Client: My target is a cupin domain-containing protein from a Chloroflexota bacterium: MKITSRPESLKTEKPAEREHFTGRTALRGLMEAAQPGSIFAAVVRFEPGARNNWHSHPGGQLLHVIEGEGWVQVRGQKPQRIELHDTVAADPGEEHWHGAGSQKPMSHLAVAAGETRWLEESPPPPD

My starting antibody Fv is: VH: QVQLQESGPGLVKPSETLSLTCTVSGFSVSKNALHWVRQAPGKGLEWLGVIYQSGRTFYNTPFTSRLTISVDTSKNQFSLKLSSVTAADTAVYYCARAKIEAIDHWGQGTLVTVSS VL: EIVLTQSPDFQSVTPKEKVTITCRASQSVYIYLHWYQQKPDQSPKLLIKHAKTLHSGIPSRFSGSGSGTDFTLTINSLEAEDAATYYCQQSLWTPYTFGQGTKLEIK

A model of the two together, with the target as the first chain:
């Protein structure tokens, strides 16, 4: 068991990769996968208008909003608003994107299993 | 330079399968959303379907049982097959590329006539 | 299915006039509404994406506005080359749909 304090965790925050994100986004690693297919976790912070590309995880993904509000959309479905303390459970292989709305930032905890399958750039947020 | 070009038979008999190929340049079929749209003579645009980078497809409701869109990455092409055609399928067929869900490049279109 | 209804179906216009075309969606499509121009015997061409963003290379006399269910394409100071059929299209979800078209002709 490893415990990392909030101050130590915050020191690891870095800009997200531009290839897979649009707008200003920062990523803070919480747990690395112990081996291929194991869970990993991070906190992702989106500035207004920022979002990730369409993507999926072979083992699924759990998101929990810890700050602000934003949007999620499953491929082929309408986008849905997510608010502080909402939890999103993306099924294994389910293609989706998420991020902040146009007006307010959003941060979420992410827990996922399996290597992220990144796809194309996502649309601007609905609002 | 992004370019798309439709090719295939201009005449198809009723009940047969309409088969078209879109040859593209300036982008990879494996990294883009690819659409087929048709336009009956004197009519408006009708969306047929899309294939996404992942290989997932979505088809317009009337075509779900008859339409197949597929990609050939090695030839940088994507294709349309529409089975069991009737005269109602006579149209100009466009292949197209979308970026961020807006269709920003269109092929020149190819007329397909369904006639006995 | 989301139905897009354009107005008018047809308009005869004089060069240098301001022309307005509307598109009404049967339910909210937020900003996921795009405008295309199709000249006679040509392929469609993207004009406006995501309600109001002018596509690269499109003249600034074209503009788009609206969100939700009501959208407008505006041509400020019409030119003869703008004689064409104009279509709106939504990309909120599948099936994607087009409006029925608005034909502009020069008087």
């Amino acid at each position: 068991m490893k415990i990392t304090s909030r101050p130590e965790s915050l020191k690891t925050e870095k800009p997200a990769e531009r290839e897979h994100f649009t707008g200003r986004t920062a990523l803070r690693g919480l747990m690395e996968a112990a081996q291929p297919g194991s869970i990993f976790a991070a906190v992702v912070r989106f500035e207004p208008g920022a979002r990730n590309n369409w993507h999926s995880h072979p083992g699924g993904q759990l998101l929990h909003v810890i700050e602000g509000e934003g949007w999620v959309q499953v491929r082929g479905q309408k986008p849905q608003r997510i608010e502080l303390h909402d939890t999103v459970a993306a099924d294994p292989g389910e293609e989706h994107w998420h991020g902040a709305g146009s007006q307010k930032p959003m941060s979420h905890l992410a827990v996922a299993a399996g290597e992220t399958r990144w796809l194309e750039e996502s649309p601007p947020p609905p609002d | 330079q992004v370019q798309l070009q439709e090719s295939g038979p201009g005449l198809v008999k009723p009940s047969e399968t309409l088969s078209l190929t879109c040859t593209v340049s300036g982008f990879s079929v494996s990294k883009n959303a690819l659409h087929w749209v048709r336009q009956a003579p004197g009519k408006g645009l009708e969306w047929l379907g899309v294939i996404y980078q992942s290989g997932r497809t979505f088809y317009n409701t009337p075509f779900t049982s008859r339409l197949t869109i597929s990609v050939d990455t090695s030839k940088n092409q994507f294709s349309l097959k529409l089975s069991s055609v009737t005269a109602a399928d006579t149209a100009v067929y466009y292949c197209a590329r979308a970026k961020i869900e807006a269709i920003d490049h269109w092929g020149q279109g190819t007329l397909v006539t369904v006639s006995s | 299915e989301i139905v897009l209804t354009q107005s008018p179906d047809f308009q005869s216009v004089t060069p240098k006039e301001k022309v307005t075309i509307t598109c009404r969606a049967s339910q909210s499509v937020y900003i996921y509404l795009h405008w295309y121009q199709q000249k006679p015997d040509q392929s469609p061409k993207l004009l406006i994406k995501h309600a109001k963003t002018l596509h690269s290379g499109i003249p600034s006399r074209f503009s788009g506005s609206g969100s939700g269910t009501d959208f407008t394409l505006t041509i400020n100071s019409l030119e003869a080359e703008d004689a064409a059929t104009y279509y709106c299209q939504q990309s909120l979800w599948t099936p994607y749909t087009f409006g029925q078209g608005t034909k502009l002709e020069i008087k």

Where do they meet?

Consultant: The site includes target residues 71 to 79, Glu95, and the stretch from Arg117 to Pro126, which ends in four prolines. Numbering is sequential along each chain, not an antibody scheme. All structures and binding changes here are computed predictions, not observations.

Client: What does heavy-chain Ser54Asp do?

Consultant: It is predicted to be strongly deleterious. Serine hydrogen-bonds to target Glu95 and touches Leu119. Aspartate loses both interactions and puts a negative charge beside Glu95, which probably repels it.

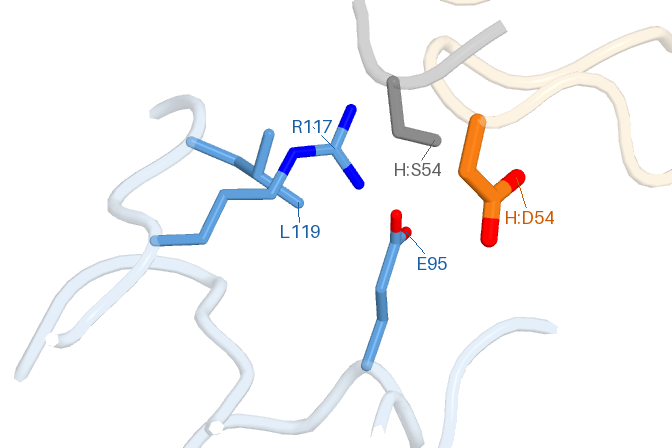
Heavy-chain Ser54Asp, with the old side chain gray, the new one orange, and target Glu95, Arg117 and Leu119 blue. The close-ups each come from a single predicted structure, whose polar contacts are dashed; the text follows the consensus of the predictions, so the two can differ.

Client: And light-chain Tyr32Glu?

Consultant: The prediction is strongly deleterious. Tyrosine lies against target Pro123 and Pro126 and hydrogen-bonds to the Pro124 backbone. The variant cannot be placed reliably, but aromatic rings generally stack well on prolines, and glutamate has no ring.

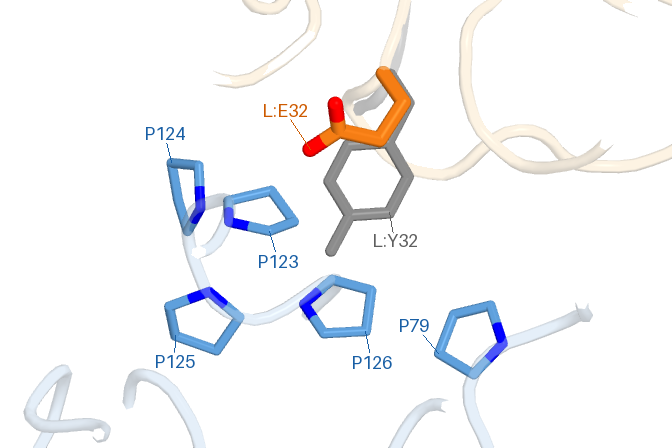
Light-chain Tyr32Glu beside target Pro79 and Pro123 to Pro126.

Client: What about heavy-chain Gln53Asn + Ile100Lys with light-chain Ile31Phe?

Consultant: Together they are predicted to be deleterious. Asparagine keeps target Leu119 and adds Glu120, while phenylalanine shifts contact from target Pro124 to Pro126 and Asp127. Lysine forms a salt bridge with target Glu121 but leaves Pro123 and approaches the positive Arg51. No single mutation can be blamed.

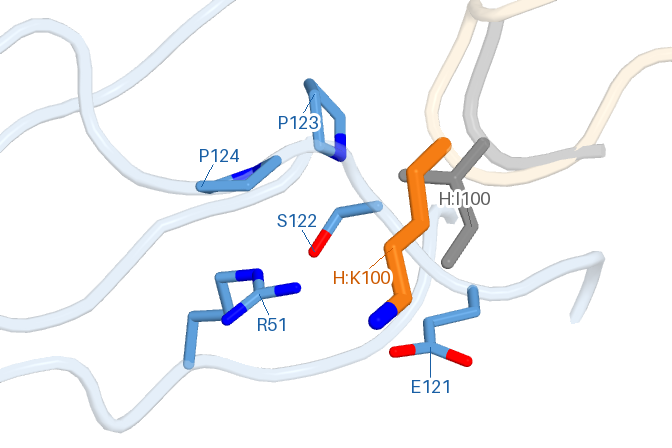
Heavy-chain Ile100Lys with target Arg51 and Glu121 to Pro124.

Client: Heavy-chain Ile100Tyr alone?

Consultant: This is predicted to be beneficial and becomes the working design. Tyrosine keeps target Glu121 but gives up Pro123, so the gain may be indirect. Heavy-chain Lys99 now pairs with target Glu121, and heavy-chain Gln53 and Glu101 hydrogen-bond to the target's Glu120 backbone and Trp54, respectively.

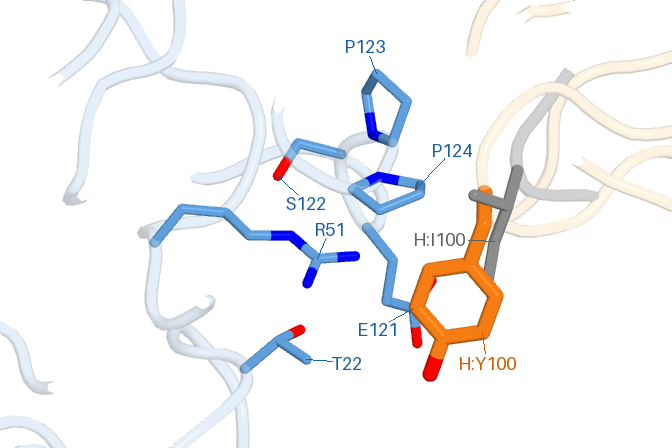
Heavy-chain Ile100Tyr near target Arg51, Glu121 and Pro123.

Client: How does light-chain Tyr32Ser fare on that background?

Consultant: It is predicted to be strongly deleterious, with no dependable bound structure. Serine has a hydroxyl too, but is probably too short to replace tyrosine along the target's prolines.

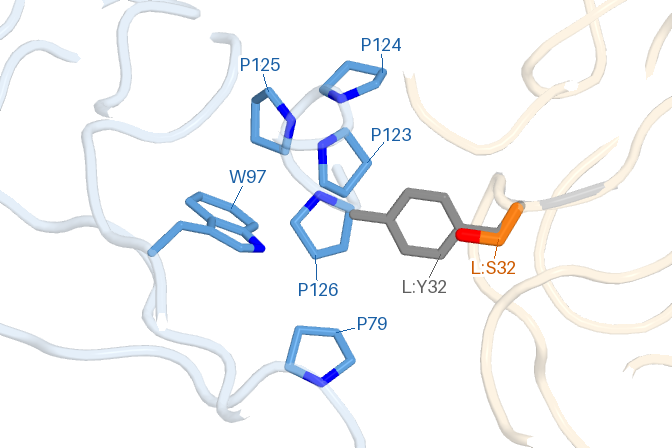
Light-chain Tyr32Ser, overlaid on the working design's pose, with target Trp97 and Pro123 to Pro126.

Client: Heavy-chain Ala33Trp + Phe58Ile + Tyr100Arg?

Consultant: A strongly deleterious effect is predicted. The mutations add bulk where alanine grazes target Glu120, remove a ring from target Arg75 and Gly76, and replace the ring on Glu121. The new arrangement is too uncertain to reveal the cause.

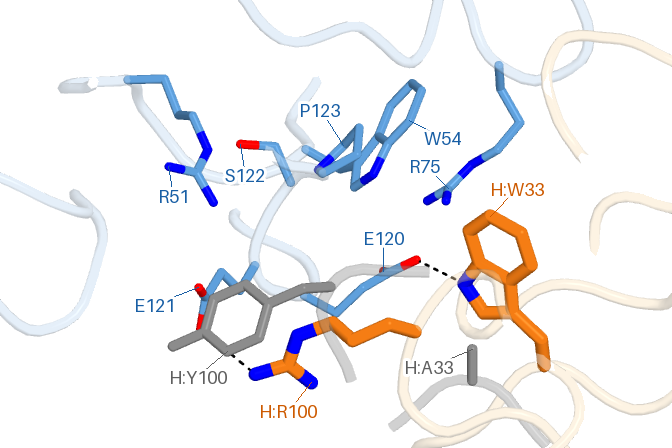
Heavy-chain Tyr100Arg + Ala33Trp with target Arg51, Arg75, Glu120 and Glu121.

Client: And heavy-chain Lys31Arg + Tyr52Leu + Lys99Asp?

Consultant: That design is also predicted to be strongly deleterious, and its placement is unresolved. Heavy-chain Lys31 only brushes target Glu120, but heavy-chain Tyr52 rests on target Arg75, and aspartate reverses the charge that pairs with target Glu121. Either loss could matter.

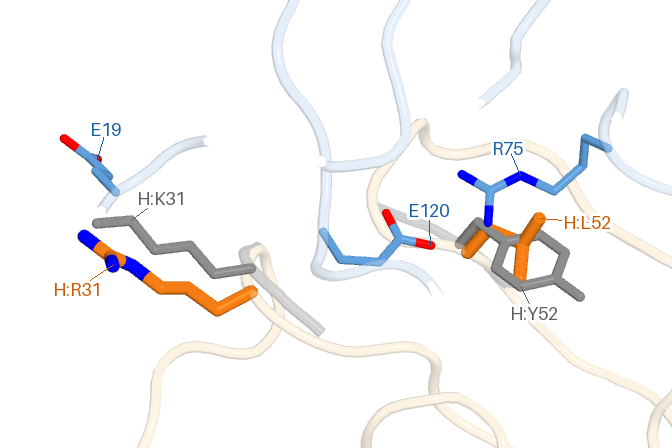
Heavy-chain Tyr52Leu + Lys31Arg, overlaid on the working design's pose, with target Glu19, Arg75 and Glu120.

Client: What about heavy-chain Tyr52Thr by itself?

Consultant: It is predicted to be strongly deleterious. Threonine hardly reaches target Arg75, which also loses its salt bridge to heavy-chain Glu101 and now sits near the positive heavy-chain Arg56. The tyrosine ring may hold that target arginine in a favorable position.

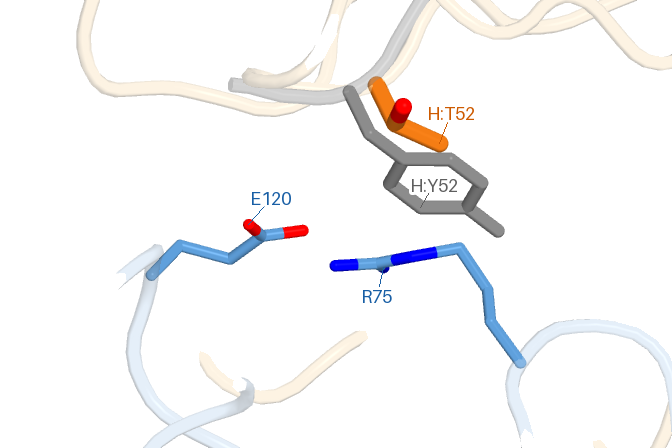
Heavy-chain Tyr52Thr beside target Arg75 and Glu120.

Client: Heavy-chain Arg56Leu + Tyr100Glu with light-chain Tyr30Leu?

Consultant: The combination is predicted to be strongly deleterious. Heavy-chain Leu56 settles against target Arg75, and light-chain Leu30 retains target Pro79 and Pro126. The new glutamate pairs with target Arg51 but lies near the negative Glu121, while heavy-chain Glu101 loses its bonds to target Trp54 and Arg75. Charge conflict is plausible, though not isolated.

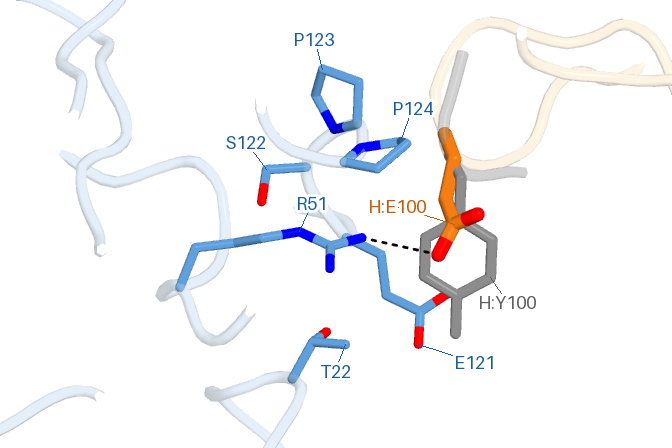
Heavy-chain Tyr100Glu with target Arg51, Glu121 and Ser122.

Client: Heavy-chain Gln53Ile?

Consultant: The prediction is beneficial, so it joins heavy-chain Tyr100 in the working design. Glutamine touches target Leu119 and bonds to the Glu120 backbone. Isoleucine lies against both and bonds to Glu120 through its own backbone; its nonpolar branch probably suits Leu119. Heavy-chain Lys31 and Arg56 also gain salt bridges to target Glu19 and Glu95, respectively.

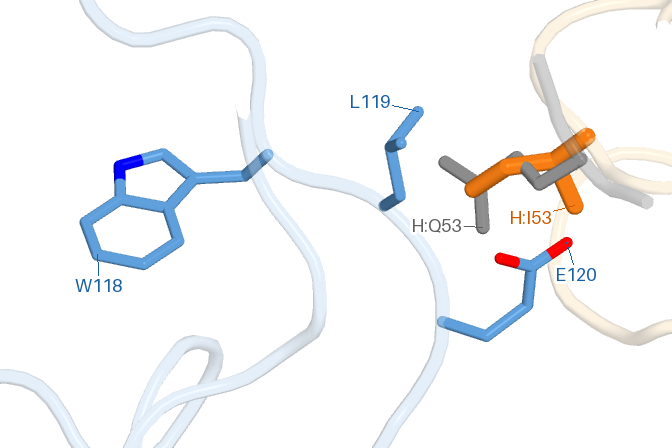
Heavy-chain Gln53Ile beside target Trp118, Leu119 and Glu120.

Client: What does heavy-chain Tyr100Leu do?

Consultant: It is predicted to be deleterious. Leucine keeps target Glu121 and adds Pro123, but heavy-chain Lys31 loses its salt bridge and heavy-chain Ile53 its backbone bond. Those losses may outweigh the extra packing.

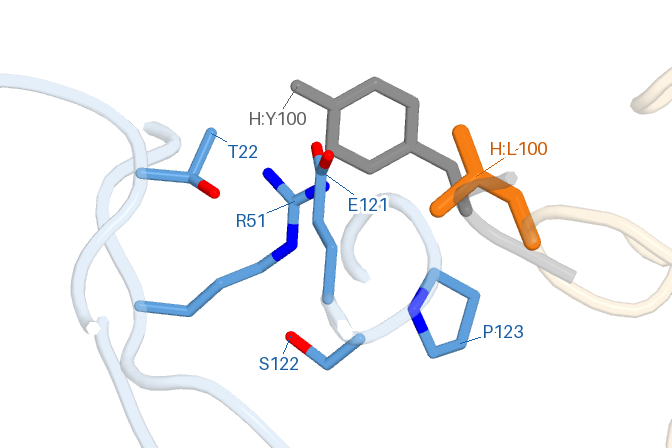
Heavy-chain Tyr100Leu near target Arg51, Glu121 and Pro123.

Client: And light-chain Trp93Met?

Consultant: It is predicted to be neutral, and the working design stays unchanged. Tryptophan spans target Gly76, Gln77 and Lys78, whereas methionine meets only Lys78. New contacts from light-chain Gln27 and Leu92 to that lysine may compensate.

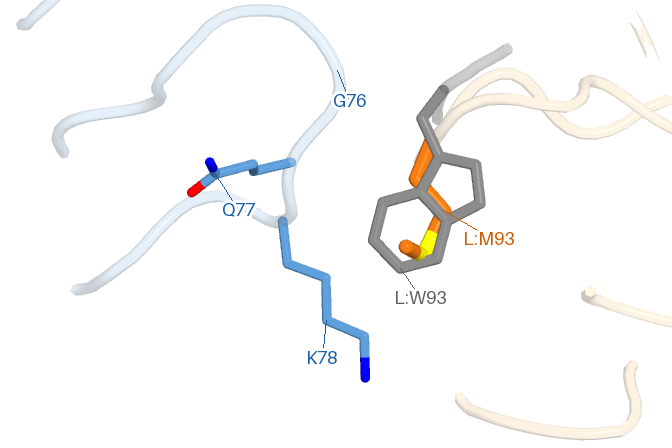
Light-chain Trp93Met with target Gly76, Gln77 and Lys78.

Client: Light-chain Tyr30Glu?

Consultant: A deleterious effect is predicted. Tyrosine covers target Pro79 and Pro126, while glutamate only skims them and forms no salt bridge with target Lys78. This surface seems to prefer nonpolar cover.

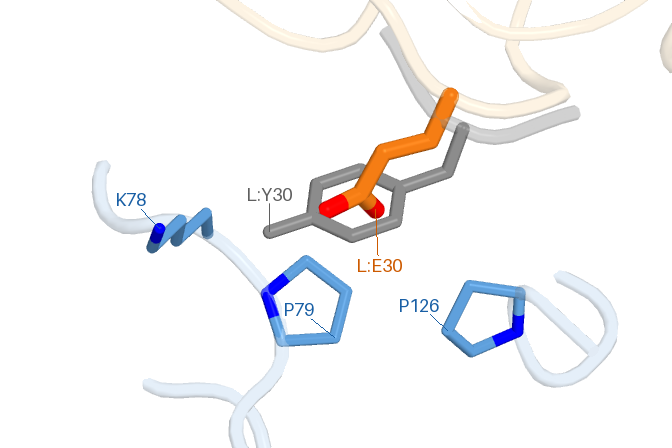
Light-chain Tyr30Glu beside target Lys78, Pro79 and Pro126.

Client: Heavy-chain Tyr100Ile with light-chain Leu92Thr + Trp93Met?

Consultant: The set is predicted to be beneficial, and all three enter the working design. Isoleucine regains target Pro123 while keeping Glu121. Where leucine made only glancing contact, threonine bonds through its backbone to target Gln73 and rests on Lys78. Methionine meets target Gln77 and Lys78. The methionine mutation was neutral alone, and the credit cannot be divided further.

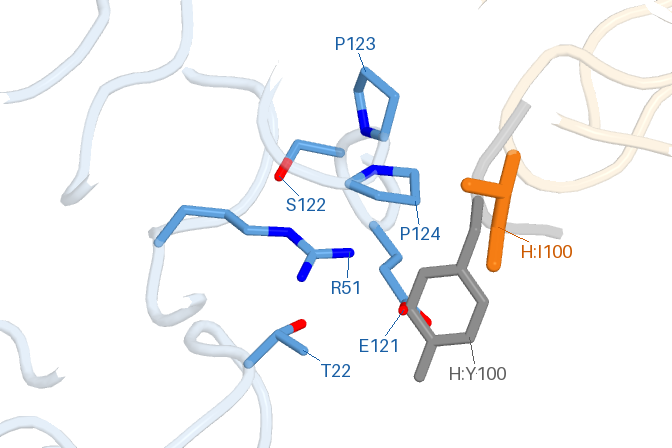
Heavy-chain Tyr100Ile with target Arg51 and Glu121 to Pro124.

Client: Heavy-chain Ile53Leu + Ile100Leu with light-chain Tyr32His?

Consultant: This design is predicted to be deleterious. Heavy-chain Leu53 keeps target Leu119 and Glu120, but heavy-chain Leu100 loses target Pro123. Histidine preserves the bond to the target's Pro124 backbone yet loses Pro79, Pro123 and Pro126. Reduced proline packing is a likely cause, though the three mutations act together.

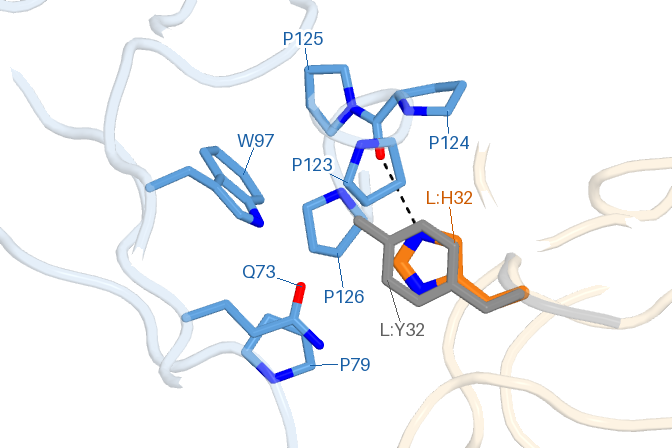
Light-chain Tyr32His beside target Pro79 and Pro123 to Pro126.

Client: Which design is best overall?

Consultant: The one with heavy-chain Gln53Ile and light-chain Leu92Thr + Trp93Met, with heavy-chain position 100 back at isoleucine. It is predicted to bind far better than the start, and its interface is modelled with confidence. Its sequence is: VH: QVQLQESGPGLVKPSETLSLTCTVSGFSVSKNALHWVRQAPGKGLEWLGVIYISGRTFYNTPFTSRLTISVDTSKNQFSLKLSSVTAADTAVYYCARAKIEAIDHWGQGTLVTVSS VL: EIVLTQSPDFQSVTPKEKVTITCRASQSVYIYLHWYQQKPDQSPKLLIKHAKTLHSGIPSRFSGSGSGTDFTLTINSLEAEDAATYYCQQSTMTPYTFGQGTKLEIK

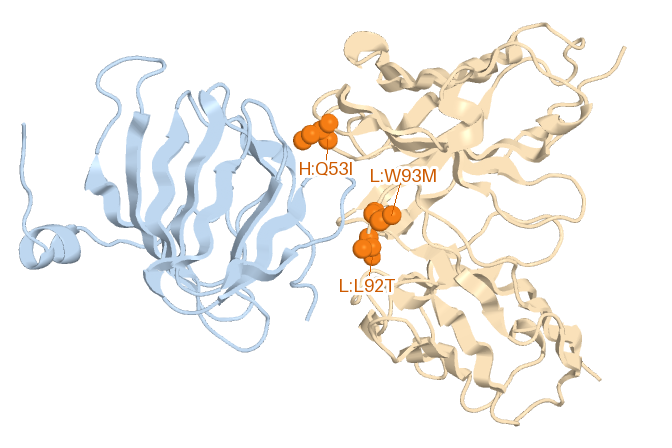
The final complex, with the target pale blue, the binder pale orange, and side chains differing from the start as orange spheres.

Client: So what does this target want from a binder?

Consultant: The predictions favor tyrosine at light-chain 32 and nonpolar cover at light-chain 30 over the target's prolines, plus the heavy-chain Tyr52 ring against target Arg75. They favor a small, uncharged hydrogen-bond donor at heavy-chain 54 facing target Glu95, and isoleucine at heavy-chain 53 against target Leu119.

Heavy-chain 100 suits tyrosine or isoleucine depending on the accompanying mutations, while leucine fares worse. Light-chain Thr92 and Met93, both on target Lys78, are favored as a set with heavy-chain Ile100.

The predictions argue against shrinking the light-chain Tyr32 or heavy-chain Tyr52 side chains, and against acids beside target Glu95 or over the prolines. Every design with a charge at heavy-chain 100 also fares worse, perhaps because target Arg51 and Glu121 each oppose one sign, although other mutations accompany each case.